# Tuning a minibinder against a Bacteroidota NUDIX hydrolase

A loop histidine, approached by the binder's first two helices, was the landmark of this site on a NUDIX hydrolase from Bacteroidota. The starting design was a helical minibinder of 72 residues. All structures and binding outcomes here were predicted, and none was measured.

Target sequence: MEINRFTIRVYGLLINSSGEVLLSHEKMPHLHFTKFPGGGLEFGEGTRECLEREFMEETGLRVQVKEHLYTTDFFQPSAFNKGDQLMAIYYRVEPMDDCSQLSLEEREISVNGKIETLRFFWEKVNSFDINLLSFPIDKIVARKFLLGLED

Starting binder: QEKREELERELDIIASNGLPDPDSEDFKKFAEDLKENFTPEELASFMAEYAEKYDDEDTRRFLSFLLDFILR

Predicted structure:
């Protein structure tokens, strides 16, 4: 297999004053997943700008990007997007808007011309169930920064 | 046709976030979604076509675990 491209994704851990972290749930026609909010880095922006843009686009919240938490330091190829190598970058974020402005209702979004649903929910950090997260990289971050566990 | 194309796109999206370890509960959840939405015949057809398209170790390993789970 020949790798010739990077996919760079940026994610944010947003914890509200009630000690709850924000998660997103996406439902596609056949598959669904839960992850930290964020998305792909675009040309012409830095990782902080990317995360601010993604949070505004997805949640409508302005956020301030705080400390860097984690960047993947192992090789992660994409099994279905041949030629791609994944790099994931995580920051802590703080809301600049009142979190009550965020709708928790499912809404339809258009992804590559197809309709999918997006829903946000708050999950208590002190009883966080790591199995809510669908992706192993998110689990690494949650273990270290939500559960306070060493890898 | 359309169902198969949708599945391929969905798998590409999931892969761009890092595929779960086949031994994990996360893999099991994705596999359960596939069993709920597709017949074994549909899945076998998709897997055969996908294996022909992508001949590498990661793809074979993923498809092997998926097949084992579906046949259980």
């Amino acid at each position: 297999m020949e790798i010739n491209r990077f996919t760079i994704r940026v994610y944010g851990l947003l914890i509200n004053s009630s000690g709850e972290v924000l998660l997103s749930h996406e439902k596609m026609p056949h598959l669904h997943f839960t992850k930290f909010p964020g998305g792909g880095l675009e040309f012409g922006e830095g990782t902080r700008e990317c995360l601010e843009r993604e949070f505004m686009e997805e949640t409508g919240l302005r956020v301030q990007v705080k400390e860097h938490l984690y960047t993947t330091d192992f090789f992660q190829p994409s099994a279905f997007n041949k030629g791609d190598q994944l790099m994931a970058i995580y920051y802590r974020v703080e809301p600049m808007d009142d979190c009550s402005q965020l709708s928790l209702e499912e809404r339809e979004i258009s992804v590559n011309g197809k309709i999918e649903t997006l829903r946000f929910f708050w999950e208590k950090v002190n009883s966080f169930d790591i199995n809510l997260l669908s992706f192993p990289i998110d689990k690494i971050v949650a273990r270290k920064f939500l559960l306070g566990l060493e890898d | 046709q359309e169902k198969r194309e949708e599945l391929e796109r969905e798998l590409d999206i999931i892969a761009s976030n890092g595929l779960p370890d086949p031994d994990s509960e996360d893999f099991k959840k994705f596999a359960e979604d596939l069993k709920e939405n597709f017949t074994p015949e549909e899945l076998a057809s998709f897997m055969a076509e996908y294996a022909e398209k992508y001949d590498d170790e990661d793809t074979r390993r993923f498809l092997s675990f998926l097949l084992d789970f579906i046949l259980r």

Each trial made substitutions in the parent sequence, meaning the best binder up to that point.

## The first two helices

Trial 1 made N17H, where the asparagine hydrogen-bonded to target Y11 and lay against F135. The complex was predicted to form more readily, and the substitution was kept. Histidine preserved both contacts and also reached target K35, probably because its ring offered more surface while remaining polar.

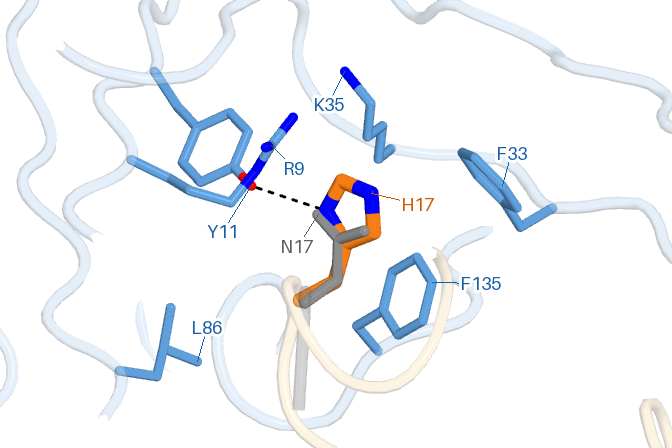
N17H beside target Y11, K35 and F135, with the old side chain gray, the new one orange and target residues blue. Throughout, dashed lines are the polar contacts of just the one model drawn; the text counts only contacts that most of the models share.

Trial 2 made D33N, where the aspartate touched target L31 and hydrogen-bonded to H32. The variant's predicted affinity increased, and it became the parent sequence. The pose shifted, and the asparagine rested on target H30 and bonded to its backbone. An amide can donate hydrogen bonds that a carboxylate cannot, which may have favored this arrangement.

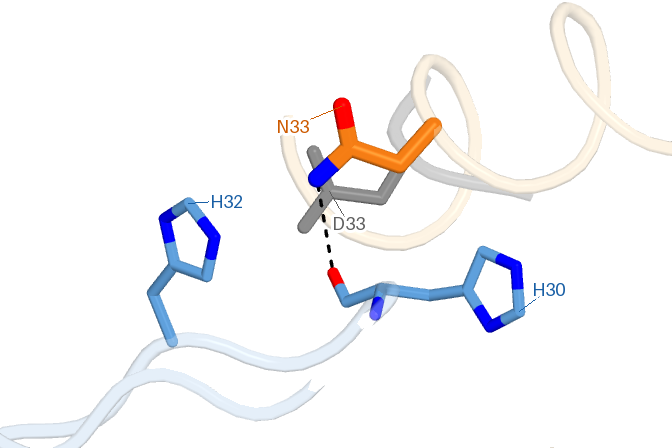
D33N near target H30 and H32, with the old binder laid onto the new pose.

## Facing the target's H30, F80 and S134 loops

Trial 3 combined S16A+D56E. The serine grazed target L86, and the aspartate had no consistent partner. Modeling suggested that the binder lost affinity. The alanine only brushed target R9, Q76 and L86, and the glutamate P77, A79 and K82, which left the loss unexplained.

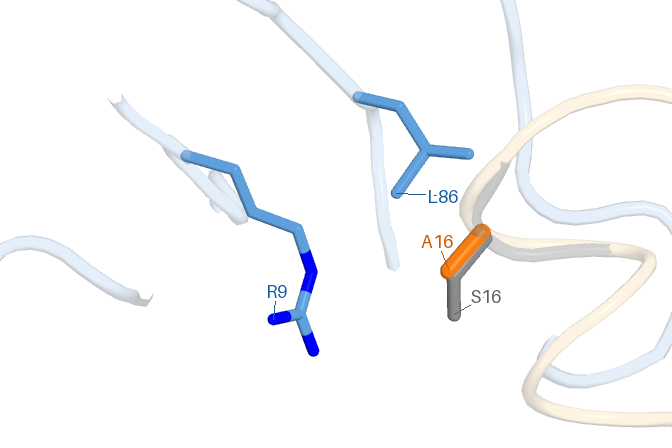
S16A near target R9 and L86.

Trial 4 made F38Y in a binder loop resting against target H30. The complex was predicted to form far less readily. Tyrosine still met H30, so the contacts gave no clear cause, though its hydroxyl may have been hard to accommodate.

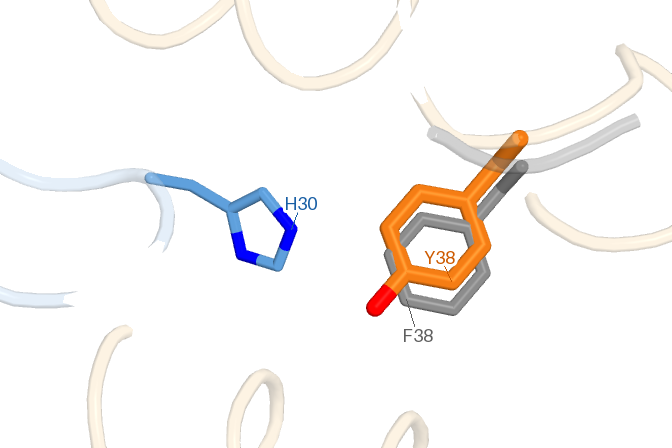
F38Y beside target H30.

Trial 5 made Y54F in helix 3, where the tyrosine leaned on target F80 and K82. The variant's computed affinity decreased. Phenylalanine spread across target A79 through K82, but the wider contact apparently did not make up for removing a hydroxyl beside this partly polar loop.

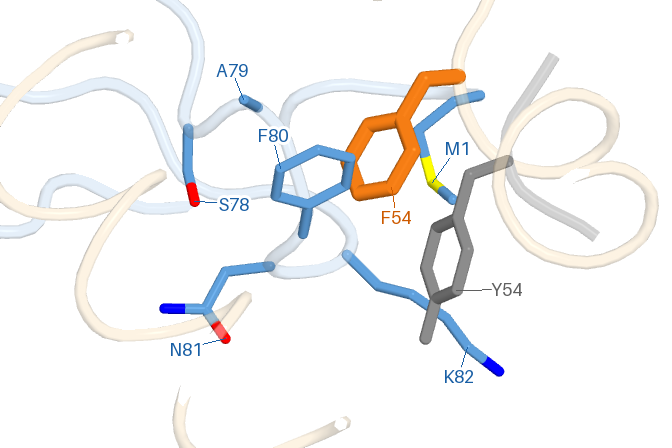
Y54F along target A79, F80, N81 and K82.

Trial 6 paired P20M+D56E. The proline skimmed target S134, while the aspartate had no regular contact. In the model the binder gained affinity, and both substitutions were carried forward. Methionine settled against target L31 and S134, binder D21 formed a salt bridge with target K139, and the glutamate only grazed target F80. A longer hydrophobic side chain on a freer loop plausibly helped, but neither substitution was tested alone.

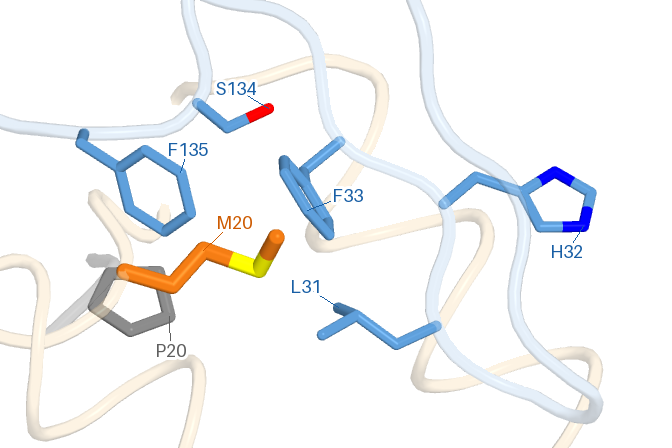
P20M among target L31, F33, S134 and F135.

Trial 7 combined S16A+L34I. The serine lightly touched target S78, A79 and L86, and the leucine sat against H30. The complex was expected to form much less readily. Alanine made a backbone hydrogen bond with target S78, and isoleucine still met H30. Its branching near the backbone might have suited the helix poorly, though the pair did not isolate a cause.

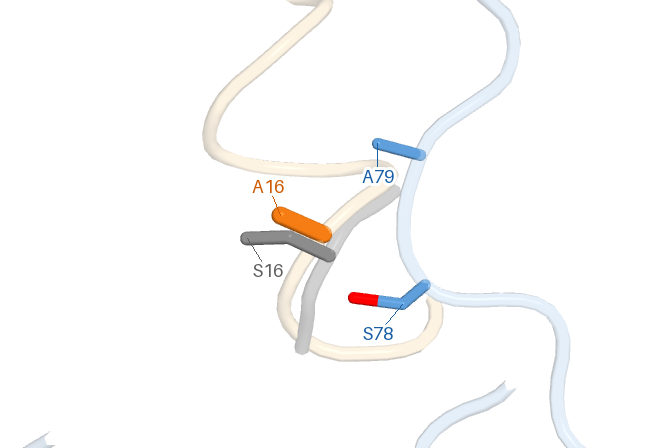
S16A beside target S78 and A79.

## The binder's acidic side chains

Trial 8 made D12E in helix 1, where the aspartate was in marginal contact with target A79 and N81. The variant's predicted affinity decreased. Glutamate merely brushed target F80, and such faint contacts offered no explanation.

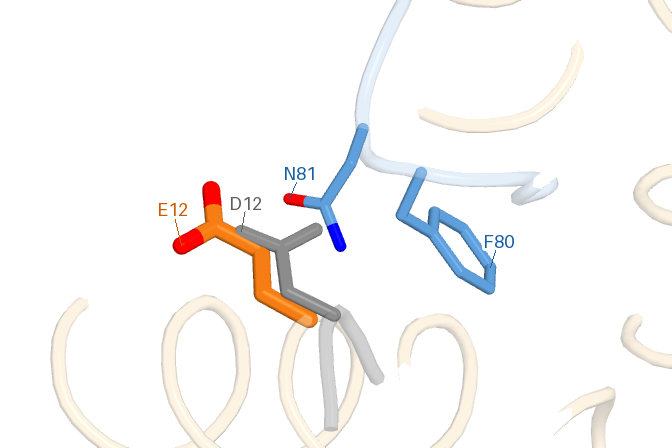
D12E near target F80 and N81.

Trial 9 made D23E, at a loop position just within reach of target N131 and K139. Modeling suggested that the binder retained about the same affinity, and the parent sequence stayed unchanged. Glutamate kept the charge and the same light contacts, so its extra length probably mattered little.

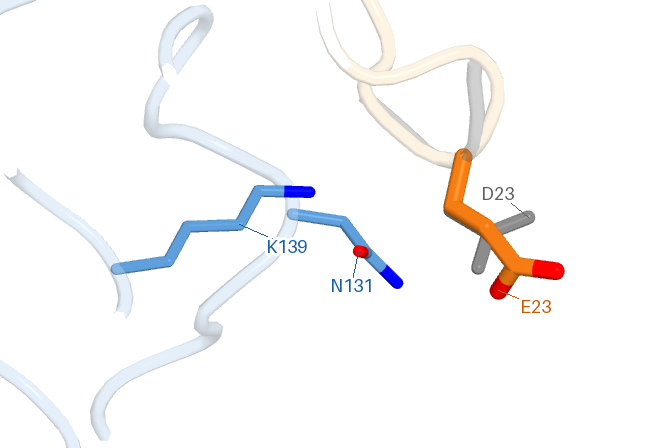
D23E near target N131 and K139.

Trial 10 replaced both of those loosely engaged aspartates with D12Q+D23G. The complex was predicted to form far less readily. Glutamine met target F80 and made a backbone hydrogen bond to N81, while glycine stayed near N131 and K139. Binder R9 lost contact with target M28. Lost negative charge or a floppier loop may have outweighed the new contacts.

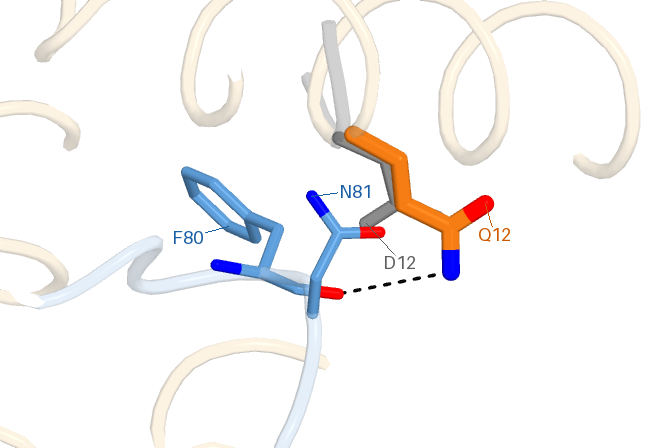
D12Q beside target F80 and N81.

Trial 11 combined D26Q+Y50W. The aspartate lay against target H32 and F33 and hydrogen-bonded to T34 and S134, while the tyrosine had no lasting contact. The variant's modeled affinity decreased. Glutamine touched target S134 and bonded to the N131 backbone, and tryptophan reached F80. The salt bridge from binder D21 to target K139 disappeared, a possible cost of the rearrangement.

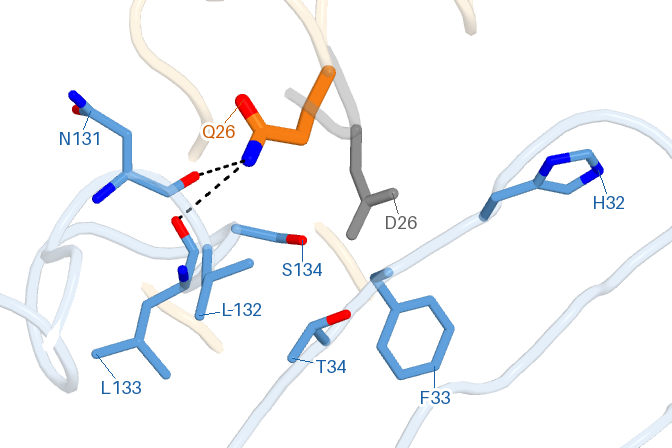
D26Q among target H32, T34, N131 and S134.

## The nonpolar residues around target H30

Trial 12 made F38H, replacing the ring that rested on target H30. Modeling suggested a large loss of affinity. Histidine held no steady contact with the target. Taken with F38Y, this implied that the position preferred a wholly nonpolar ring.

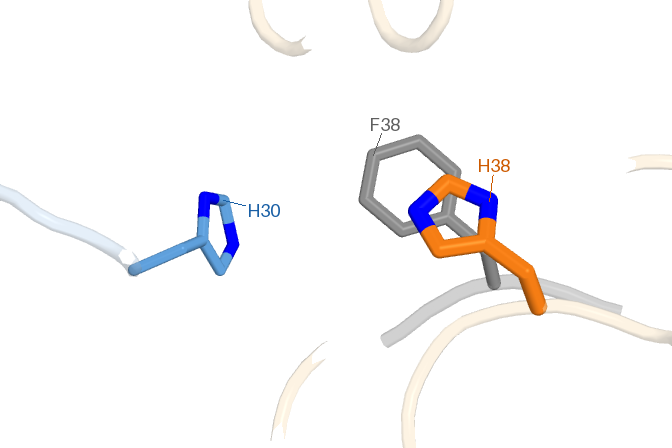
F38H near target H30.

Trial 13 made L34M, changing another neighbor of target H30. The complex was expected to form much less readily. Methionine lost that contact, suggesting that leucine's shape mattered as well as its hydrophobicity.

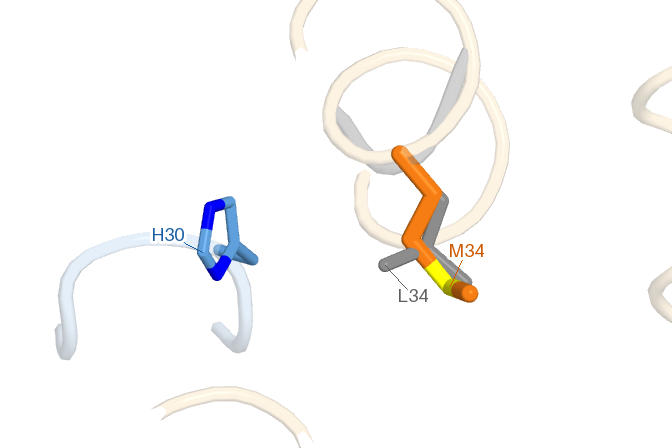
L34M near target H30.

Trial 14 paired L34F+E56D, where the leucine met target H30 and the glutamate grazed F80. The variant's predicted affinity fell sharply. Phenylalanine had no stable target partner, and aspartate only skimmed target A79. A poor fit at position 34 would agree with L34M, though the reversion at 56 could have contributed.

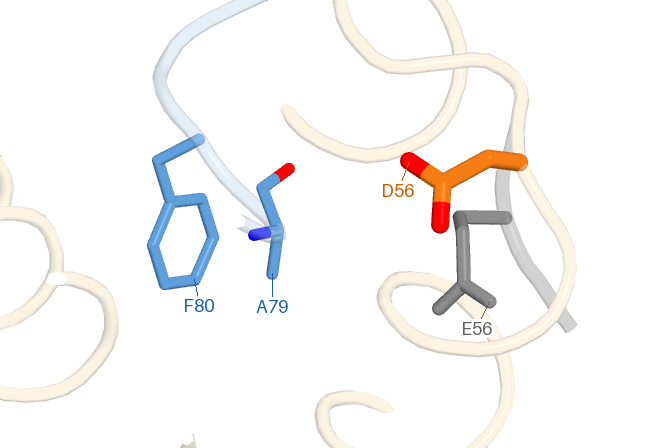
E56D near target A79 and F80.

Trial 15 made F30K in helix 2, where the phenylalanine covered target H30 and L31. In the model the binder lost much of its affinity. No reliable pose emerged, so new contacts could not be assigned. Putting a charge into this nonpolar patch probably disrupted the interface or the binder's own packing.

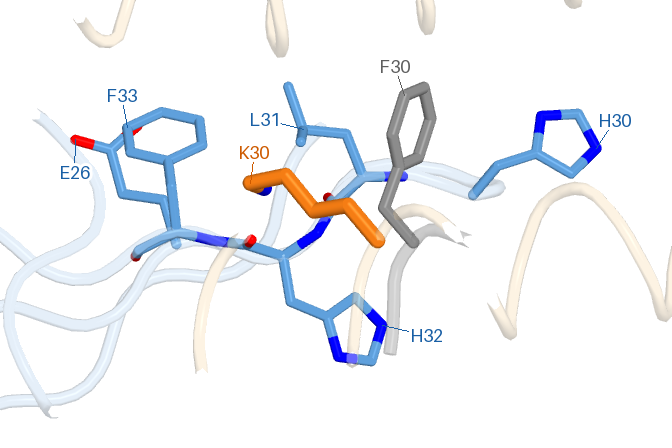
F30K laid onto the earlier design's pose, near target H30, L31, H32 and F33.

## The flanks at target S78 and S134

Trial 16 combined S16A+D58Q. The serine brushed target S78, A79 and L86, and the aspartate in helix 4 had no consistent partner. The complex was predicted to form more readily, and both substitutions entered the parent sequence. Alanine lay against target A79 and F80 with a backbone hydrogen bond to S78, glutamine bonded to target Q76, and binder Y54 bonded to the target backbone at S78 and A79. S16A had also appeared in two losing pairs, so any benefit from it seemed to depend on context.

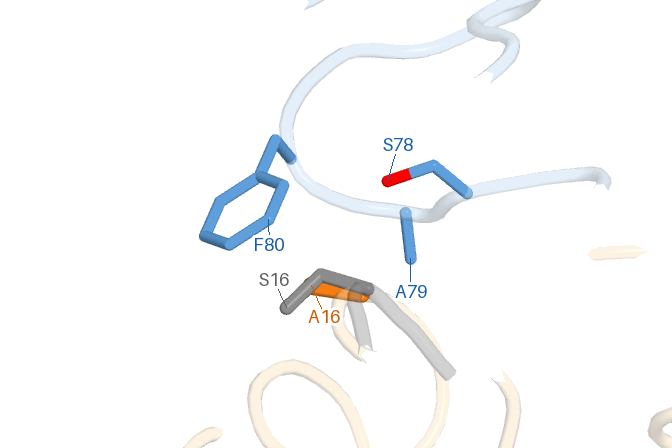
S16A beside target S78, A79 and F80.

Trial 17 paired D21E+N33A. The aspartate had a salt bridge to target K139 and a backbone hydrogen bond with S134, while the asparagine bonded to the H30 backbone. The variant's computed affinity decreased greatly. Glutamate held no steady contact, and alanine scarcely reached target H30. Losing polar anchors on separate loops was the likely cause.

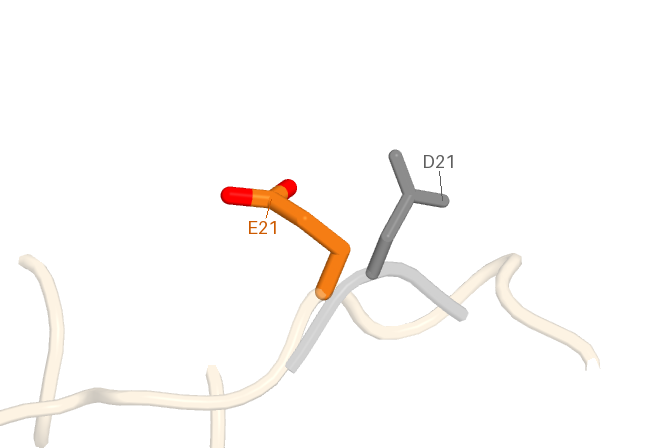
D21E with the old binder laid onto the new pose and no target residue close enough to draw.

Trial 18 combined D21E+Y54M, changing the same aspartate and the tyrosine bonded to target S78 and A79. Modeling suggested that the binder lost affinity. Glutamate kept the salt bridge to target K139 but not the backbone bond with S134, and methionine touched A79 without hydrogen bonding. As with Y54F, the missing hydroxyl may have contributed.

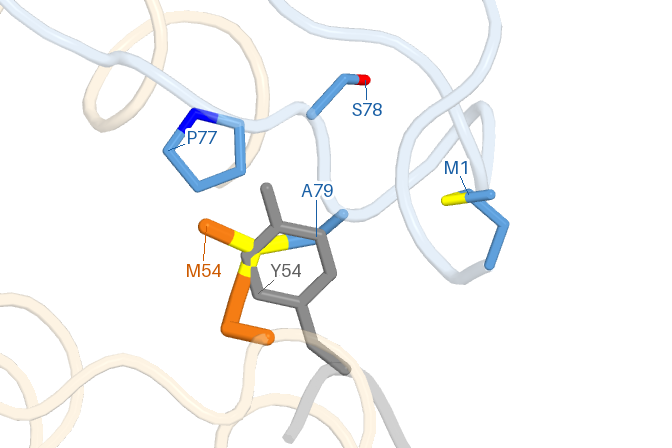
Y54M beside target P77, S78 and A79.

Trial 19 made D26S, shortening the aspartate that contacted target H32, F33, T34 and S134. The complex was predicted to form about as readily, and the parent sequence was retained. Serine kept only the hydrogen bond to target S134, suggesting that the other contacts were dispensable.

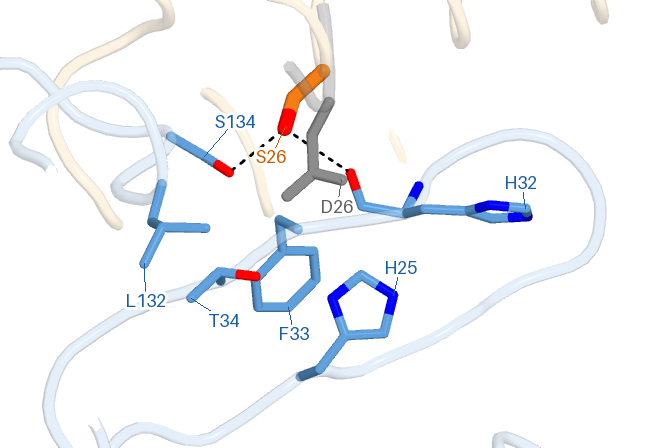
D26S among target H32, F33, T34 and S134.

## What this target wants from a binder

The best design came from trial 16 and carried S16A+N17H+P20M+D33N+D56E+D58Q. It was predicted to bind far better than the starting design, with a confidently modeled interface.

Final binder: QEKREELERELDIIAAHGLMDPDSEDFKKFAENLKENFTPEELASFMAEYAEKYDEEQTRRFLSFLLDFILR

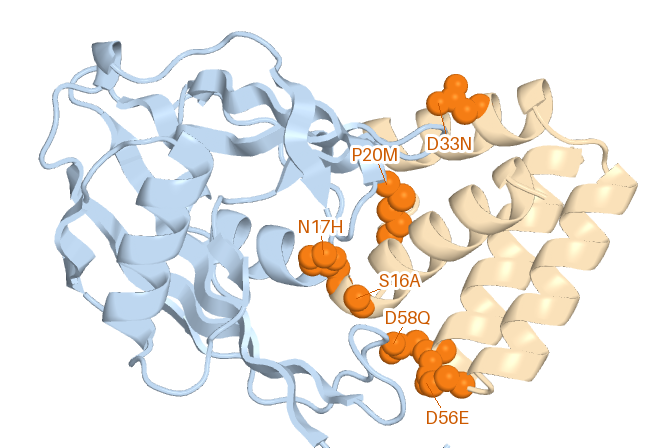
The final complex, with the target pale blue, the binder pale orange and side chains that differ from the start as orange spheres.

Above all, the predictions favored a closely fitted nonpolar surface around target H30 and L31, built from binder F30, L34 and F38, with hydrogen bonds from E10 and a neutral amide at 33. Histidine was preferred to asparagine at binder position 17, and in the final model it joined M20 against target F135.

On the flanks, the favored design placed binder D21 against target K139 and a short hydrogen-bonding side chain, aspartate or serine, at position 26 beside target S134. Binder A16, Y54 and Q58 met the target's Q76 to F80 loop with a small side chain, a hydroxyl-bearing ring and an amide. Positions 16, 20, 21, 56 and 58 were only changed in pairs, so their individual value remained uncertain.

The predictions argued against adding polarity or changing shape at binder positions 30, 34 and 38, removing the hydroxyl at 54, or lengthening the aspartate at 12. Extra contact with target F80 was not enough by itself to improve predicted binding.